The target was a colicin immunity protein from Burkholderiales, possibly a single domain of it.

Here is its sequence: MEIDIQRRYDSSDDFFSVGGSVVMKLSVDAAIAVCARATQWGLVITRIEGGIWHFPGFEARVDCIWDGIDPPVDVGAAEKNNQAAAEFIRSESDVHDVFVVTAPQLTG

The starting binder was this nanobody: QVQLVESGGGLVQPGGSLRLSCVASGFTISSSSNLYMGWFRQAPGKEREGLSLINISSGGSTSYSDSVKGRFTISRDNAKNTVYLQMNSLKPEDTAVYYCVAKRLIGLTFKKYWGQGTQVTVSS

Computed backbone of the complex, before any changes:
């Protein structure tokens, strides 16, 4: 599957269909859903970078960066981590409307 | 009660330097998990701009906006519970109120704390 670097994706299903991608720009709701569903896909969120969407690209914001735990981790640790990631995006959503999510396999 | 207190602002000529300090109270920065601290500024008539952030909890990785990268340096002193912004090669466009920010994960909620701000004026 080819990722459109000029598109902000509105569905977490697009993210999971490619096994995650560091170039896929996600809307607020899509990014929250990625974080919330990541554990059931065997993924752990290690980094979120967000900012302001200016079609056809985005302005990255230095204050919209979150680092999670690094794999390998167990499922319980991944779930707590991934919920914190979702809450970070929720707390940023009043200002920031585009996110890039790094989500490797929790097994490493 | 969490507080952030900035100091070190003032009047400086173009090309000059200032060092801002942000003293935290109500929590210990070295023992906190999921803690980010950093600096914003707001010039008259402009949106608030994030300048630099340091991930206190994860070995102190740092980030900088393009507008200040190479000129400003964020750092910390755990013993003094303080975060600094060293500002070099100052320009008139750096004139703004500078704010310290802390973002802490408490339970399952990120909380943001802001300082009162310190004025920096760069003028000939």
């Amino acid at each position: 599957m080819e990722i459109d670097i000029q598109r902000r994706y509105d569905s977490s299903d697009d993210f999971f269909s490619v096994g995650g991608s560091v170039v896929m720009k996600l809307s607020v709701d899509a990014a929250i859903a990625v974080c919330a569903r990541a554990t059931q896909w065997g993924l752990v969120i290690t980094r979120i970078e967000g900012g302001i969407w200016h079609f056809p690209g985005f302005e990255a914001r230095v204050d919209c960066i979150w680092d999670g735990i690094d794999p390998p981790v167990d499922v319980g640790a991944a779930e707590k981590n991934n919920q914190a990631a979702a809450e970070f995006i929720r707390s940023e959503s009043d200002v920031h409307d585009v996110f890039v999510v790094t989500a490797p396999q929790l097994t490493g | 009660q969490v507080q952030l207190v900035e100091s070190g602002g003032g009047l400086v000529q173009p090309g000059g330097s200032l060092r801002l300090s942000c003293v935290a109270s109500g929590f210990t920065i070295s023992s906190s998990s999921n803690l980010y601290m950093g600096w914003f500024r707001q010039a008259p008539g402009k949106e608030r701009e994030g300048l630099s952030l340091i991930n206190i909890s994860s070995g102190g990785s740092t980030s900088y906006s393009d507008s200040v990268k190479g000129r400003f340096t964020i750092s910390r002193d755990n013993a003094k519970n303080t975060v600094y912004l060293q500002m070099n090669s100052l320009k008139p466009e750096d004139t703004a109120v500078y704010y310290c920010v802390a973002k802490r994960l408490i339970g399952l909620t990120f909380k943001k704390y802001w300082g009162q701000g310190t004025q920096v004026t760069v003028s000939s």

Residues are numbered sequentially along each chain, without an antibody scheme. The target site ran from a loop, Val62 to Cys64, through a strand carrying Ile65, Trp66 and Asp67, and took in a helical face that included Ala84, Glu87, Phe88, Ser91 and Glu92. It thus offered aromatic rings, acidic side chains and backbone groups. All structures and binding changes here were computed, and none was measured in a laboratory. Each step altered the best design so far, which I'll call the parent sequence.

The first step, G60Y+K103R, gave a predicted gain. In CDR3, Lys103 had hydrogen-bonded to the backbone of target Asp63 and formed a salt bridge with Glu92. Arginine gave up that bridge, but its broader guanidinium group bonded to the backbones of both Asp63 and Ile65, and it lay against Phe88. Tyr60, in CDR2, only grazed target Asp70. Neither substitution was tested alone, and both entered the parent sequence.

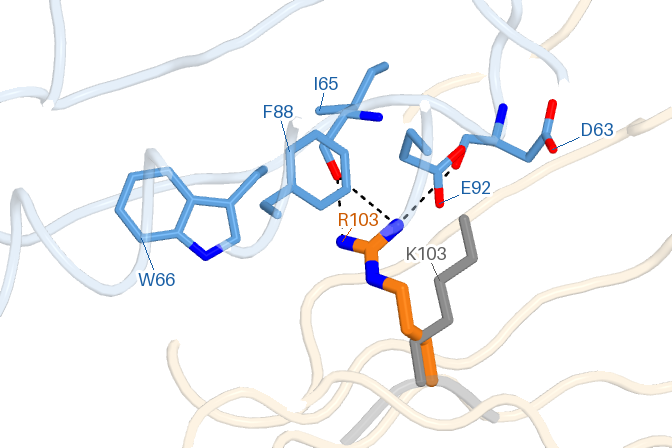
K103R, with the old side chain gray, the new one orange, and target Asp63, Ile65, Trp66, Phe88 and Glu92 blue. Dashes in these pictures mark polar contacts in a single prediction; the discussion ignores those that don't recur across predictions.

With N34R+Y36K, in CDR1, the modelled interaction got much weaker. Asn34 had hydrogen-bonded to target Trp66, while Tyr36 rested on that ring and bonded to the backbone of target Asp67. The variant could not be placed reliably, so I can only infer that two flexible, positive side chains were poor replacements.

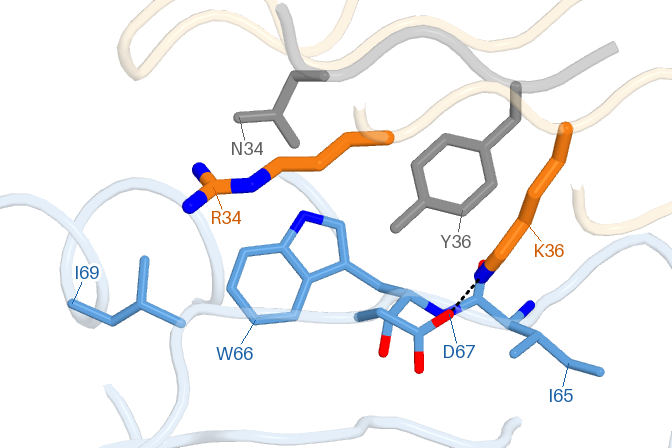
N34R+Y36K, with target Ile65, Trp66, Asp67 and Ile69.

Next came N55V, in CDR2, which was predicted to weaken binding sharply. Asn55 had made a hydrogen bond to target Asp67, something valine's short, branched hydrocarbon cannot do. No trustworthy arrangement emerged, but valine probably removed a contact without supplying another.

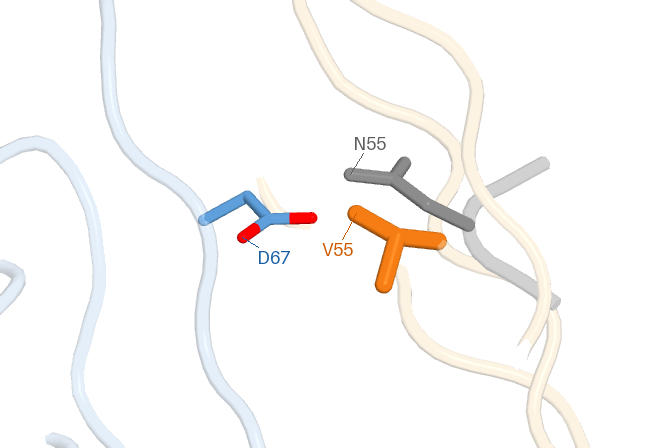
N55V, with target Asp67.

Y36N+N55K brought a large predicted loss. Both original residues had bonded to target Asp67, and Tyr36 had also covered target Trp66. You might expect lysine to suit an aspartate, yet the complex became uncertain. Opposite charge apparently could not make up for what the pair removed.

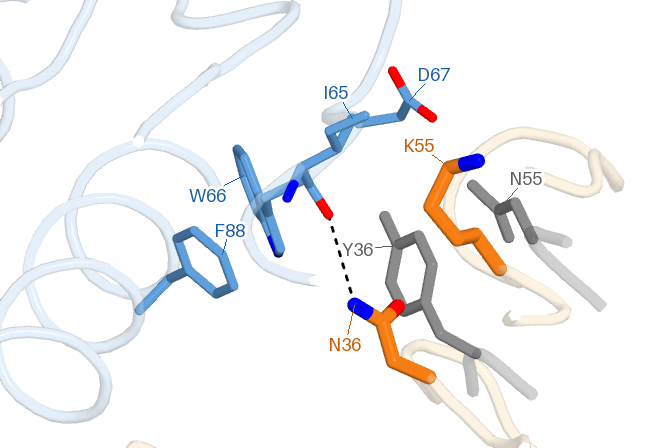
Y36N+N55K, with target Ile65, Trp66, Asp67 and Phe88.

In CDR3, F110Q was predicted to be highly damaging. Phe110 had nestled among target Trp66, Glu87, Phe88 and Ser91, spanning strand and helix. Glutamine left no dependable binding geometry, suggesting that a polar amide could not stand in for a large hydrophobic ring here.

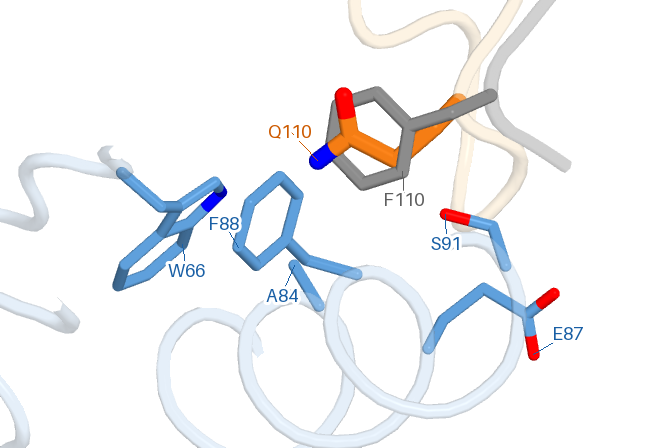
F110Q, with target Trp66, Ala84, Glu87, Phe88 and Ser91.

N34Y+F110A was expected to hurt badly. It replaced the asparagine that bonded to target Trp66 and cut Phe110 back to a methyl group, leaving the nanobody's placement unresolved. A new ring in CDR1 seemingly could not compensate for the one taken from CDR3.

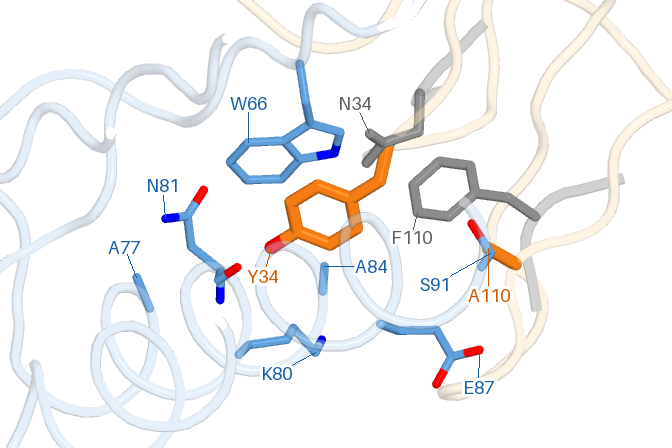
N34Y+F110A, with target residues including Trp66, Ala84, Glu87 and Ser91.

The modelled interaction got weaker with L53V+S61N, in CDR2. Leu53 had leaned on target Asp63, whereas valine met Val62. Ser61 had hydrogen-bonded to target Arg47 and Asp67, whereas asparagine merely brushed Asp67. Either the shorter hydrophobic group or the missing bonds could have been responsible. The parent sequence still carried only G60Y+K103R.

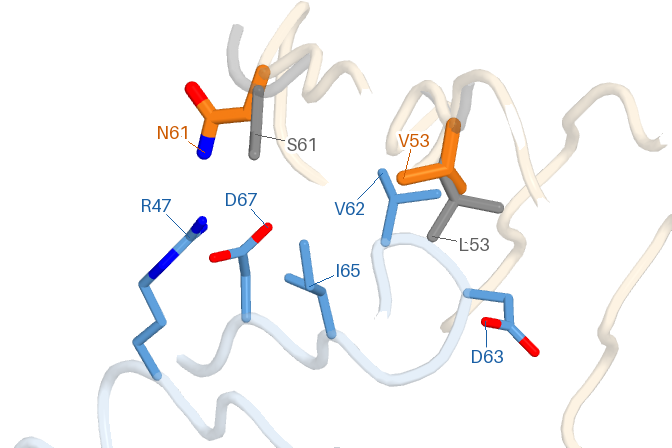
L53V+S61N, with target Arg47, Val62, Asp63, Ile65 and Asp67.

N34I+N55Y+L105Q, one substitution in each CDR, was predicted to strengthen binding greatly. The nanobody shifted on its target. Tyr55 traded asparagine's bond to target Asp67 for one to the Val62 backbone, and laid its ring against Ile65. Ile34 made no lasting contact, but Gln105 now supplied a hydrogen bond to target Trp66, from a position that had been disengaged in the parent sequence.

Other binder residues changed partners too. Leu35 settled on target Trp66, Tyr36 moved from Trp66 and Asp67 to Asp63, and Ser61 lost its bond to Asp67. The gain may have come from this rearrangement as a whole, and all three substitutions were carried forward.

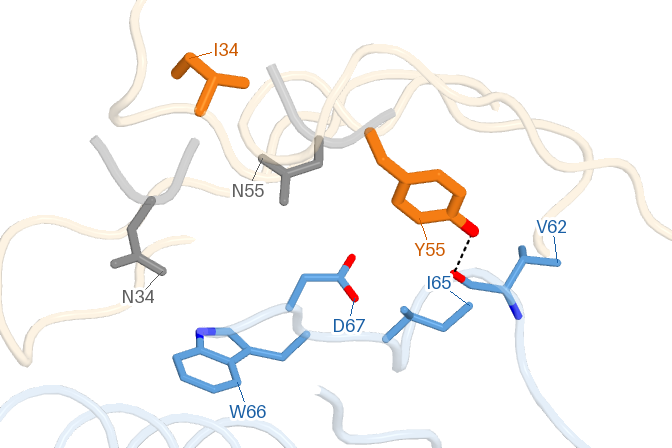
N34I+N55Y, with target Val62, Ile65, Trp66 and Asp67.

R103K+G107L, in CDR3, produced a predicted loss. In the shifted complex, Arg103 had a hydrogen bond to target Ser91 and a salt bridge to Glu92. Lysine kept both and added contact with Phe88, while Leu107, like the glycine before it, scarcely reached target Ala84. These contacts did not explain the loss.

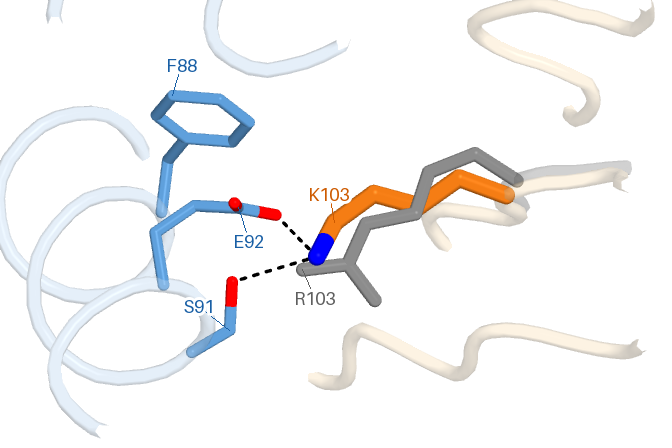
R103K, with target Phe88, Ser91 and Glu92.

Then L35I, in CDR1, was predicted to be advantageous. Leucine had sat against target Trp66, while isoleucine, which branches closer to the backbone, only skimmed Ile65 and Trp66. Target Asp63 also lost its backbone bond to binder Tyr36 and its salt bridge to binder Lys112. The contacts therefore offered no clear reason for the gain, but Ile35 joined the parent sequence.

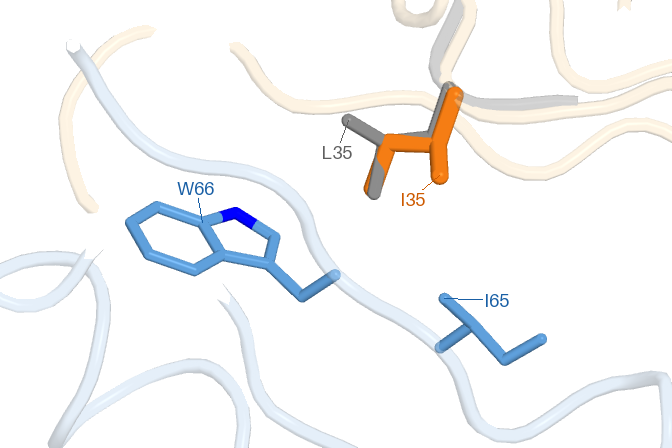
L35I, with target Ile65 and Trp66.

S32F+M37I+K112R left the modelled interaction essentially unchanged. Neither CDR1 position, 32 or 37, engaged the target consistently before or after. In CDR3, Lys112 had made glancing contact with target Asp63, and arginine formed a salt bridge with Glu92 instead. Despite that new pairing, the set was not kept.

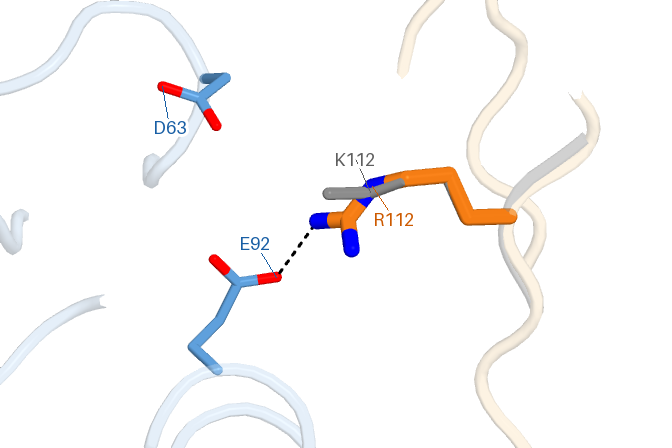
K112R, with target Asp63 and Glu92.

A large predicted loss followed I35V+S58I. Ser58, in CDR2, had lain against target Asp67 and hydrogen-bonded to it, while Ile35 had lightly touched the target strand. Putting a bulky hydrocarbon beside a carboxylate was a plausible cost, although the two substitutions were not separated and the resulting structure was unreliable.

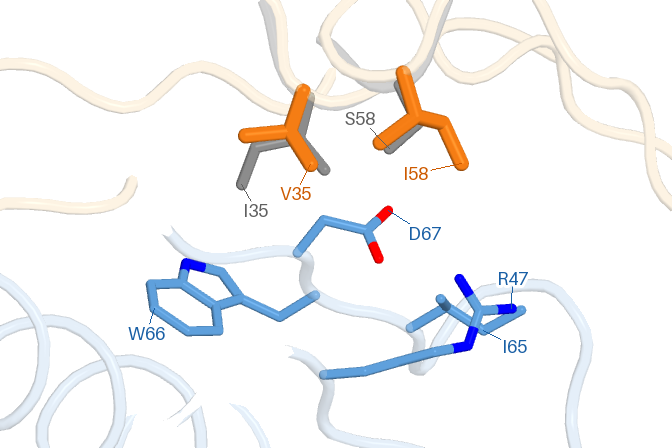
I35V+S58I, with target Arg47, Ile65, Trp66 and Asp67.

I35L+K112Y was expected to hurt severely. Both positions had made only marginal contact, yet the variant had no convincing placement. Since Leu35 had been accommodated in an otherwise identical earlier design, suspicion fell mainly on Tyr112. Perhaps a neutral ring suited the neighborhood of target Asp63 and Glu92 less well than a positive charge.

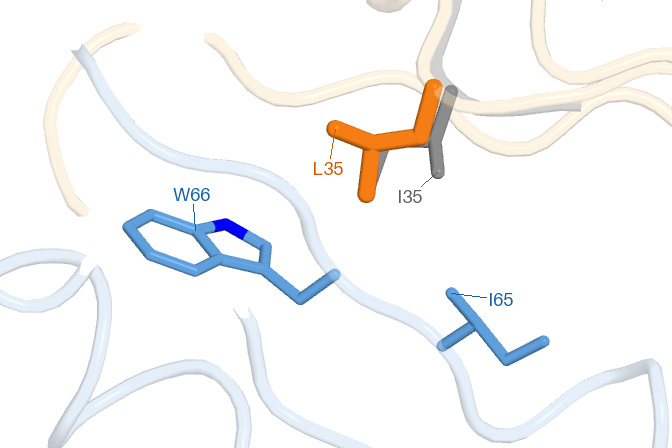
I35L, with target Ile65 and Trp66.

K112R on its own was predicted to be tolerated, with no appreciable change. Arginine again exchanged a faint contact with target Asp63 for a salt bridge to Glu92. Such bridges often yield little because both charges must shed water, which may have applied here. The parent sequence retained lysine.

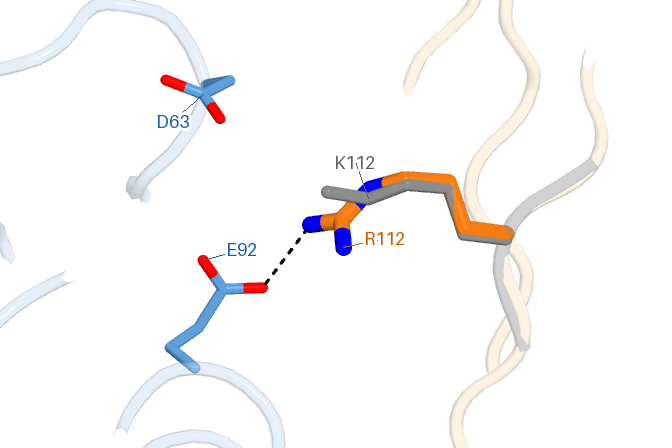
K112R, with target Asp63 and Glu92.

With Y55F+R103K+I106P, the modelled interaction became far weaker. Phenylalanine lacked the hydroxyl available to Tyr55 for bonding to the target Val62 backbone. Lysine replaced the arginine serving target Ser91 and Glu92, and proline could have distorted CDR3 even though Ile106 had no stable contact. Without a credible complex, those possibilities remained open.

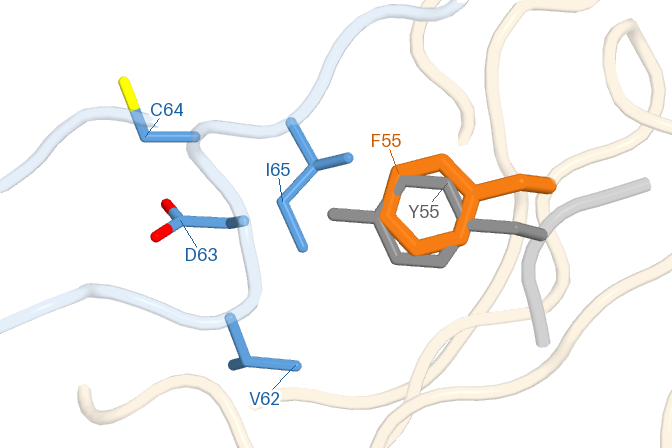
Y55F, with target Val62, Asp63, Cys64 and Ile65.

M37I+T109I was expected to help, and both substitutions were kept. Neither position, in CDR1 and CDR3 respectively, held a persistent target contact before or after, so any explanation through loop shape or internal packing was conjecture. M37I had appeared earlier in a neutral combination, but that did not isolate the effect of T109I.

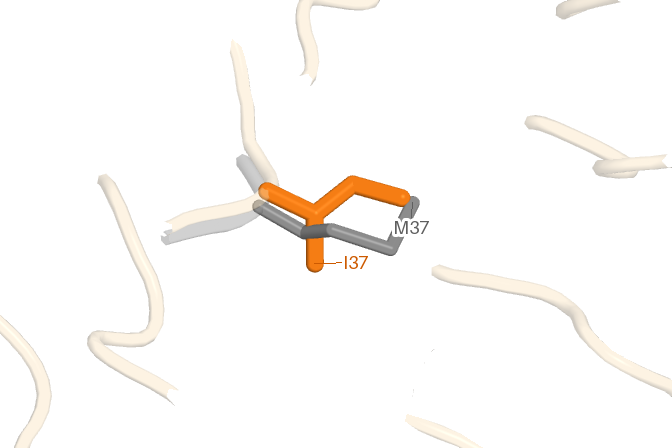
M37I, with no target residue near enough to be drawn.

I35N+Y55F was predicted to weaken binding greatly. Asn35 lost isoleucine's light touch on the target strand. Phe55 stayed against target Ile65 but made no bond to the Val62 backbone. Elsewhere, binder Arg103 left target Ser91 for the backbones of Asp63 and Ile65, binder Phe110 lost Ala84, and binder Ser58 gained packing against Asp67. Both variants containing Phe55 thus fared poorly, suggesting that the hydroxyl mattered, though it was never removed alone.

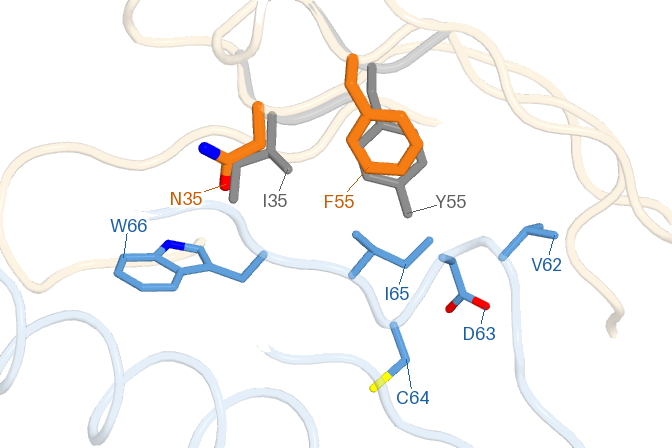
I35N+Y55F, with target Val62, Asp63, Cys64, Ile65 and Trp66.

The best design overall was therefore the one reached with M37I+T109I. It carried N34I+L35I+M37I+N55Y+G60Y+K103R+L105Q+T109I, its interface was modelled with confidence, and its predicted binding was far stronger than at the start.

Here is that sequence: QVQLVESGGGLVQPGGSLRLSCVASGFTISSSSIIYIGWFRQAPGKEREGLSLIYISSGYSTSYSDSVKGRFTISRDNAKNTVYLQMNSLKPEDTAVYYCVARRQIGLIFKKYWGQGTQVTVSS

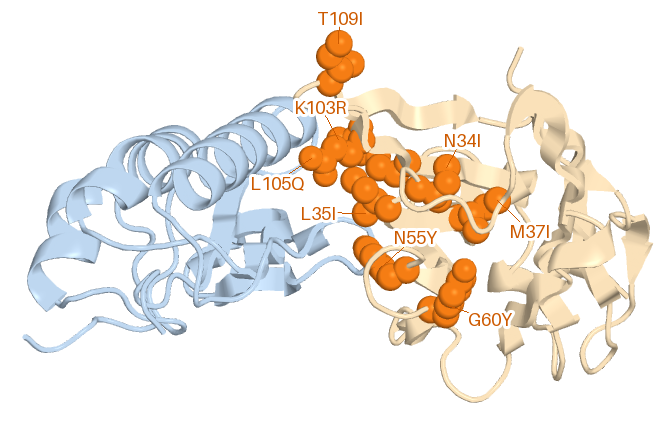
The whole final complex, with the target pale blue, the binder pale orange, and side chains that differ from the start as orange spheres.

So what did this target want from a binder? The predictions favored two aromatic anchors. Phe110 supplied a hydrophobic ring between target Trp66 and the helix around Phe88. Tyr55 combined a ring against target Ile65 with a hydrogen bond to the Val62 backbone. Around them, binder Tyr36, Phe40, Leu53 and Ser63 covered the target's Val62 and Asp63, while binder Leu108 lay along target Gln83, Ala84 and Glu87.

The favored polar partners were a small hydroxyl at binder position 58 for target Asp67, an amide at 105 for target Trp66, and arginine at 103 for target Ser91 and Glu92. Isoleucine was preferred at binder position 35, and the isoleucine pair at 37 and 109 was predicted to help without steady contact. Either lysine or arginine served at 112.

The predictions argued against a small or polar residue at 110 and against valine at 55. Less certainly, because the evidence came from combined substitutions, they also argued against removing the ring at 36, the hydroxyls at 55 and 58, or the positive charge at 112.